The target was the glutaredoxin domain of human thioredoxin reductase 3.

Target sequence: RRHLVGLIERSRVVIFSKSYCPHSTRVKELFSSLGVECNVLELDQVDDGARVQEVLSEITNQKTVPNIFVNKVHVGGCDQTFQAYQSGLLQKLLQEDLAYD

Starting minibinder: SMSLREHRAKQRRRIRELRRRIRRLRREGSYDALDAARDLRLLVRIAKIAIRILDDLIRKEDAGETTPQSEQQRRLVLQAIENNHNILMRLANQ

Modelled complex:
């Protein structure tokens, strides 16, 4: 849990995904089109991926991938990320500074 | 129910309460206390982001410039604020 929180804190964008998931691909492409570098963890390619997904579910109440954080804020999955983009919210979250307190 | 200004006032109060608790935890100084203070600093940062977004929405509402897009942004930001507060409170309690 603390390890997972550390990753979210260090990254502008964190995408928890699975390499075969088309929704994860759509989200990666969105951030790429915005010129935003993402830290992607492919849960199907790591030994403890199922445990990571279980912990994410407990923390966020989201069981699915992609599971997206922007500047420490949980955005949600694919639908929520695109809704945030279309409303202008995603762009505002991306403008926030990652400065340490 | 709650207005944009009421939500902004709530976030300002939340920041004051969080900052007081962070100071107490930092004086306590244990590993667990400093770790908890780090989580609360994230909540302060989220609340500050919320205030900036709410300020922009208030300006649009006052100017009569609301659009379907800005109404969607209002709903999404309010939802995100509460969801992220709940996430971090669950982390702090475990």
């Amino acid at each position: 849990r603390r390890h997972l929180v550390g990753l979210i804190e260090r990254s502008r964008v964190v995408i928890f995904s699975k390499s075969y998931c088309p929704h994860s691909t759509r989200v990666k492409e969105l951030f790429s089109s915005l010129g935003v570098e993402c830290n992607v963890l492919e849960l199907d390619q790591v030994d403890d991926g199922a445990r990571v997904q279980e912990v994410l579910s407990e923390i966020t109440n989201q069981k699915t991938v992609p599971n997206i954080f922007v500047n420490k804020v949980h955005v949600g999955g694919c639908d929520q990320t695109f809704q945030a983009y279309q409303s202008g919210l995603l762009q505002k979250l991306l403008q926030e500074d990652l400065a340490y307190d | 129910s709650m207005s944009l200004r009421e939500h902004r006032a709530k976030q300002r109060r939340r920041i004051r309460e969080l900052r007081r608790r962070i100071r107490r935890l930092r004086r306590e100084g244990s590993y667990d206390a400093l770790d908890a203070a780090r989580d609360l600093r994230l909540l302060v940062r989220i609340a500050k982001i919320a205030i900036r977004i709410l300020d922009d929405l208030i300006r649009k509402e006052d100017a009569g410039e609301t659009t379907p897009q800005s109404e969607q942004q209002r709903r999404l930001v309010l939802q995100a604020i509460e969801n992220n507060h709940n996430i971090l409170m669950r982390l702090a309690n475990q």

Every structure and binding outcome here came from computation rather than experiment.

## Design 1: Y31E/L42M/I46V

Our model suggested that Y31E/L42M/I46V greatly enhanced recognition of the target. In binder helix 2, Met42 lay against target Glu9 and Lys72, as leucine had. Val46 reached target Lys72 and Val73, whereas Ile46 had made no consistent contact, so the smaller side chain may have let the helix settle closer. Binder position 31 stayed clear of the target, and Asp35 lost its salt bridge to target Arg2. No substitution could be credited alone, and all three went into the working design.

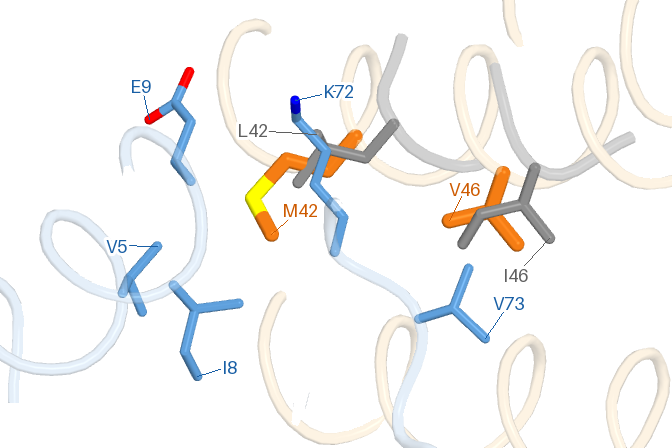
L42M and I46V near target Glu9, Lys72 and Val73, with old side chains gray, new ones orange and target residues blue. In every panel, a dashed line is a polar contact in that particular model; the text counts only contacts that most of the models share.

## Design 2: I49R/Q94N

The computed call on I49R/Q94N was far worse than the working design. Ile49 in helix 2 had rested against target Glu96. Arginine kept that contact, reached target Leu98 and hydrogen-bonded to the backbone of target Asn71, but binder Val46 and Arg45 lost packing against target Val73 and Lys72, respectively. At the binder's C-terminus, Asn94 lost glutamine's hydrogen bond to target Arg1. The long arginine may have disturbed its neighbours, though the two effects were not separated. Neither substitution was kept.

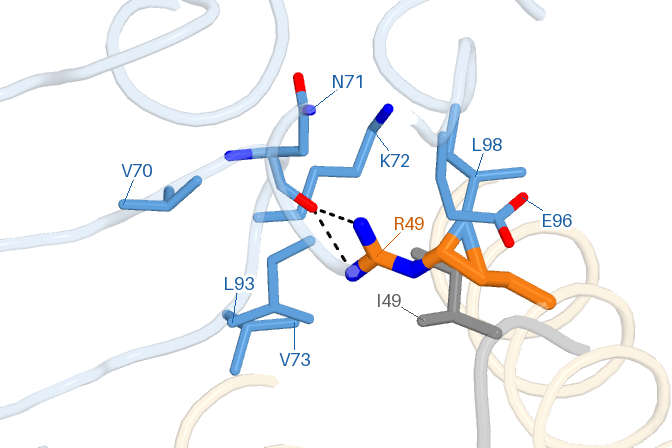
I49R with target Asn71, Glu96 and Leu98.

## Design 3: L76I/Q94N

The thing to know about L76I/Q94N is that it greatly weakened the predicted interaction. Leu76 in helix 3 had touched target Gln83, and Gln94 had engaged target Arg1. Isoleucine branches nearer the backbone and might have fitted poorly, but the complex was too uncertain to show a cause. The working design stood.

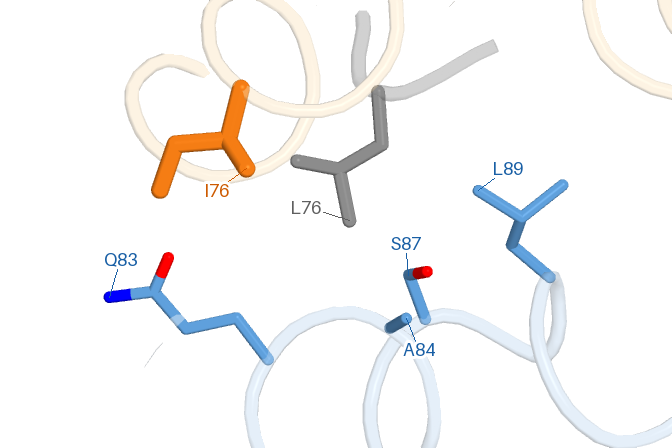
L76I beside target Gln83, Ala84 and Ser87.

## Design 4: D35W

With D35W, predicted affinity worsened. Asp35 in helix 2 had only grazed target Arg2. Tryptophan lay against that arginine, and binder Asp32 gained a salt bridge to it. These added contacts did not explain the decline, and Asp35 was retained.

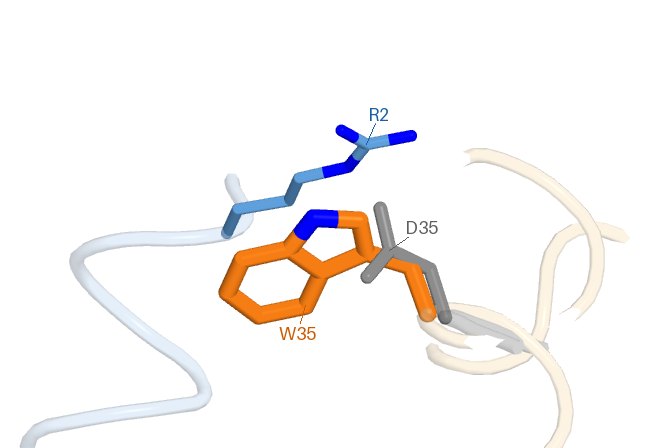
D35W next to target Arg2.

## Design 5: I49H

The I49H variant was predicted to bind far worse and was dropped. Histidine put a polar ring where binder Ile49 had met target Glu96. No reliable arrangement emerged, but this single substitution suggested that aliphatic packing mattered here, even against a charged residue.

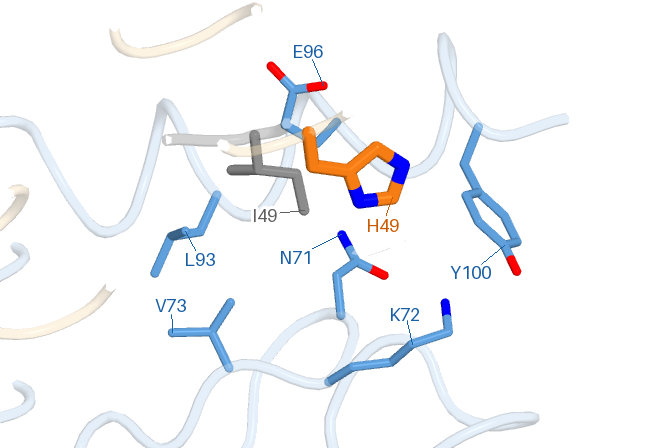
I49H among target Asn71, Val73, Leu93 and Glu96.

## Design 6: D35G/Q69D

Modelling suggested that D35G/Q69D severely hindered recognition. Gln69 in helix 3 had touched target Ser87 and hydrogen-bonded to the backbone of target Gln86. Aspartate is shorter and lacks the amide donor, while glycine at 35 could have loosened helix 2. Without a dependable structure, either explanation remained possible. Both substitutions were discarded.

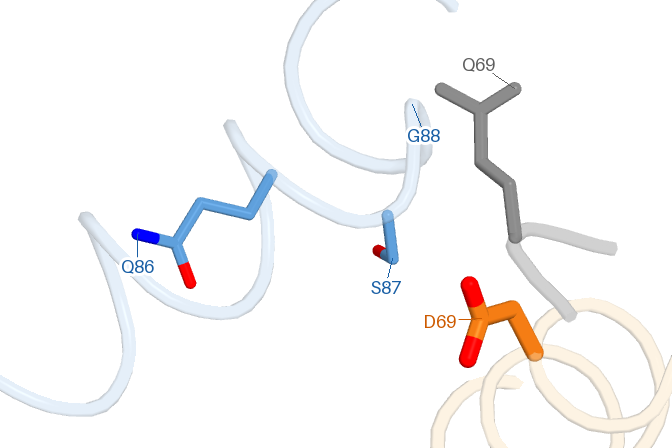
Q69D near target Gln86, Ser87 and Gly88.

## Design 7: R38E/I87V/Q94N

For R38E/I87V/Q94N, the predicted verdict was far worse, leaving the working design unchanged. Arg38 in helix 2 had formed a salt bridge with target Glu9, which glutamate would be expected to repel. Ile87 in helix 3 had nestled against target Ile59, Thr60 and His74, where valine offered less bulk. Asn94 again shortened the side chain facing target Arg1. The binder could not be placed with confidence, so these remained inferences.

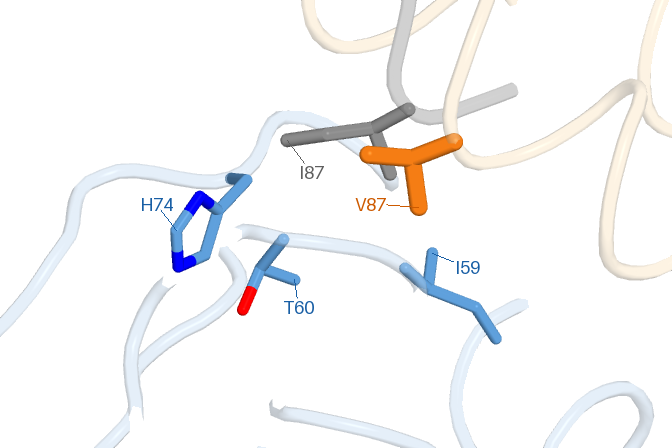
I87V with target Ile59, Thr60 and His74.

## Design 8: M42Y/Q69T/Q73T

M42Y/Q69T/Q73T sharply weakened the modelled interaction and was set aside. A rigid ring replaced flexible Met42 beside target Glu9 and Lys72. In helix 3, Gln69 had hydrogen-bonded to the target backbone at Gln86, and Gln73 to the backbone at Ser87 and to target Lys92. Threonine may have been too short for those bonds, but the new contacts could not be resolved.

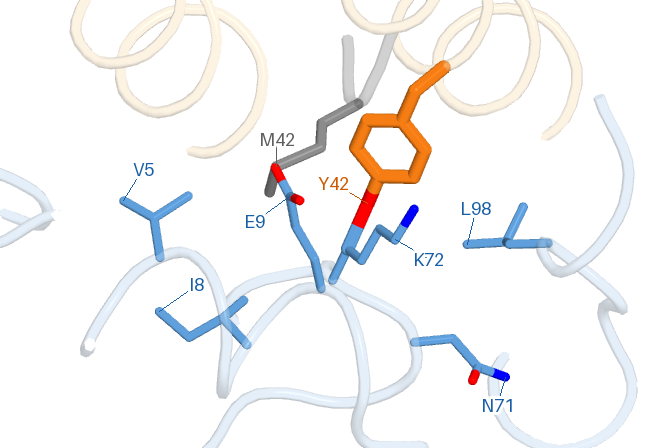
M42Y near target Ile8, Glu9 and Lys72.

## Design 9: R38T/R45H/R52H

Next came R38T/R45H/R52H, and computed affinity fell. These helix 2 substitutions removed the salt bridges from Arg38 to target Glu9 and from Arg52 to target Glu96. Hydrogen bonds appeared instead, linking binder Thr38, His45 and His52 to target Tyr100, Lys72 and Glu96, respectively. Binder Asp35 and Asp39 gained salt bridges, while Met42 and Leu76 lost some packing. The new bonds plausibly failed to make up for the positive charge removed near the target's glutamates. The arginines stayed.

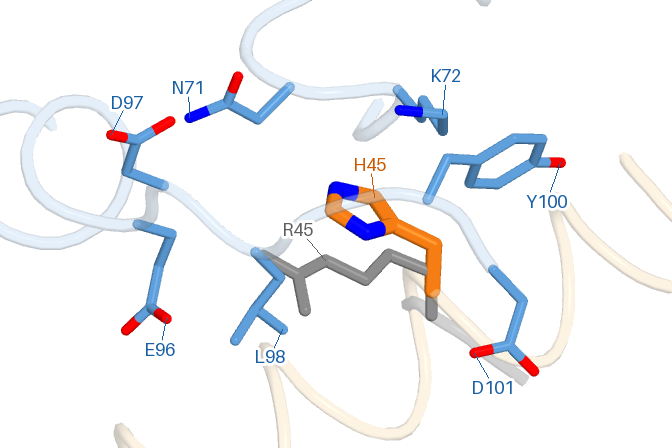
R45H among target Lys72, Asp97, Leu98 and Tyr100.

## Design 10: I49N

For the I49N variant, modelled binding was far worse, and the binder's placement was unreliable. Like arginine and histidine, asparagine brought polarity to the position facing target Glu96. Because it is small, excess bulk alone seemed an unlikely explanation, and loss of hydrophobic packing fitted all three. Ile49 was kept.

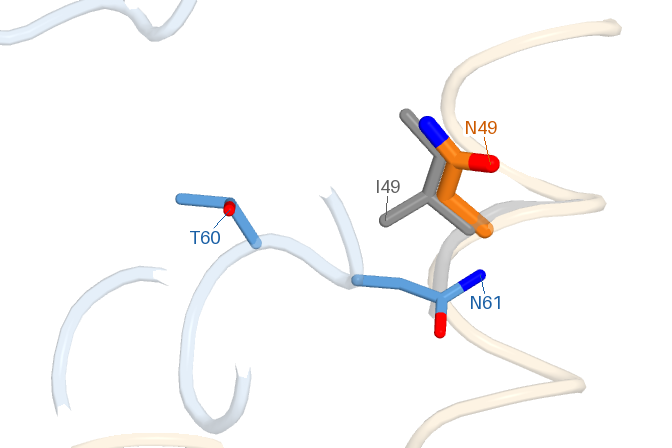
I49N with target Thr60 and Asn61, the old binder overlaid on the new pose.

## Design 11: R52K/D56E

Our model suggested that R52K/D56E strongly hindered recognition, so it was not adopted. In helix 2, Arg52 and Asp56 had formed salt bridges with target Glu96 and Lys92. Both charges were preserved, implying that reach or shape mattered for at least one, although no trustworthy complex was available to check.

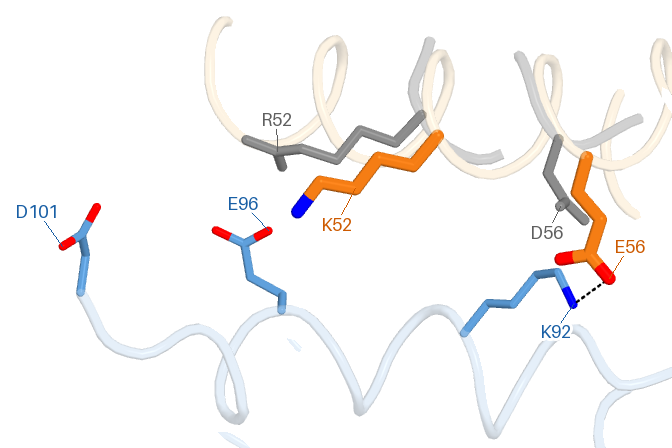
R52K and D56E with target Lys92, Glu96 and Asp101.

## Design 12: Q94N

The computed call on Q94N alone was slightly worse, and Gln94 stayed. The terminal asparagine still touched target Arg1, now with a backbone hydrogen bond. Binder Leu76 and Ile87 lost contact with target Gln83 and Ile59, while binder Arg19 and Asp35 gained interactions. This mild penalty suggested that the large drops in designs 2, 3 and 7 involved their other substitutions.

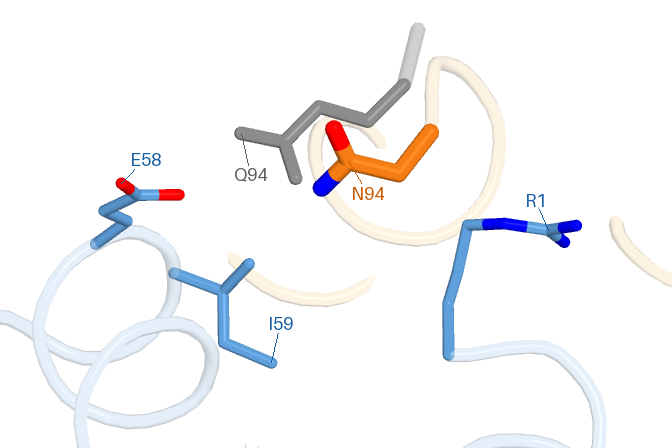
Q94N near target Arg1, Glu58 and Ile59.

## Design 13: Q73E

The main point about Q73E is that it greatly strengthened the predicted interaction. In helix 3, Glu73 stayed against target Leu89 and Lys92 but exchanged glutamine's hydrogen bonds for a salt bridge to that lysine. Binder Gln69 also lost its bond to the backbone of target Gln86. The charge pairing apparently outweighed these losses, and this became the working design.

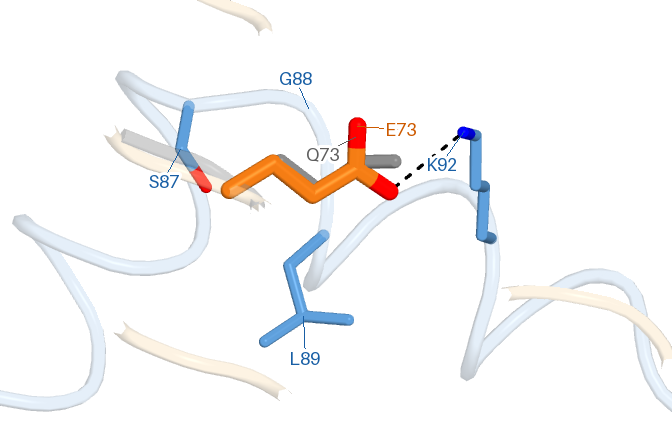
Q73E beside target Ser87, Leu89 and Lys92.

## Design 14: E73Q/L88Y

With E73Q/L88Y, predicted affinity improved greatly, and both substitutions were kept. Binder Gln73 gave up the salt bridge and recovered its hydrogen bonds. Further along helix 3, Leu88 had only brushed target Lys72, whereas Tyr88 lay against it and hydrogen-bonded to its backbone. Binder Asp39, Met42 and Asp56 added contacts with target Arg1, Ile8 and Lys92, respectively.

Since this sequence differed from design 1 only by L88Y, the gain pointed to tyrosine, probably because it offered both a ring and a hydroxyl. Glu73 and Tyr88 were never tried together.

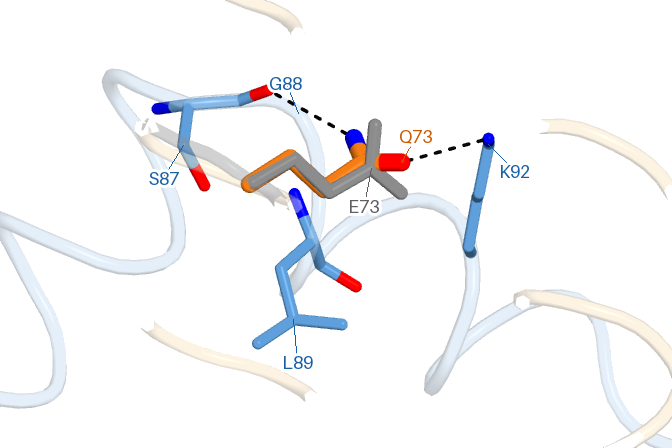
E73Q with target Ser87, Leu89 and Lys92.

## What the predictions favored

Design 14 ranked best overall, far above the start, and carried Y31E/L42M/I46V/L88Y.

Final sequence: SMSLREHRAKQRRRIRELRRRIRRLRREGSEDALDAARDLRMLVRVAKIAIRILDDLIRKEDAGETTPQSEQQRRLVLQAIENNHNIYMRLANQ

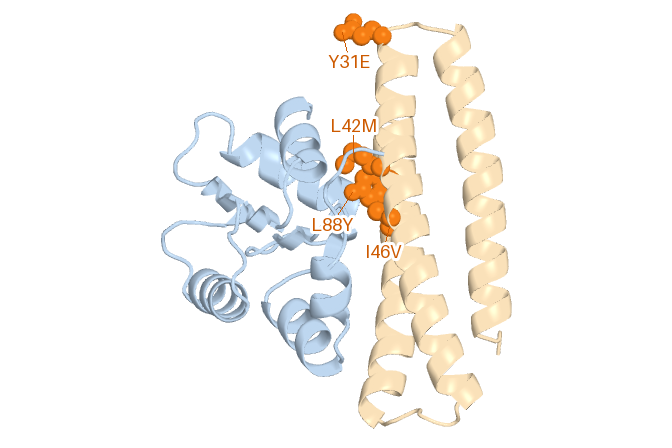
The final complex, with the target pale blue, the binder pale orange and side chains that differ from the start as orange spheres.

The predictions favored an interface built on binder helices 2 and 3. Met42, Val46 and Tyr88 gathered around target Lys72, with aliphatic Ile49 against target Glu96. Complementary charges flanked them: binder Arg38 with target Glu9, Arg45 and Arg52 with target Glu96, and Asp56 with target Lys92. Binder position 73 suited glutamine, or better still glutamate when Leu88 was present. Gln69, Leu76 and Ile87 also looked worth keeping, though they were only changed alongside other residues.

The things to avoid were polar residues at binder position 49, tryptophan at 35 and, mildly, asparagine at 94. The predictions also disfavored stripping out or reshaping the helix 2 salt bridges, even with the charges preserved.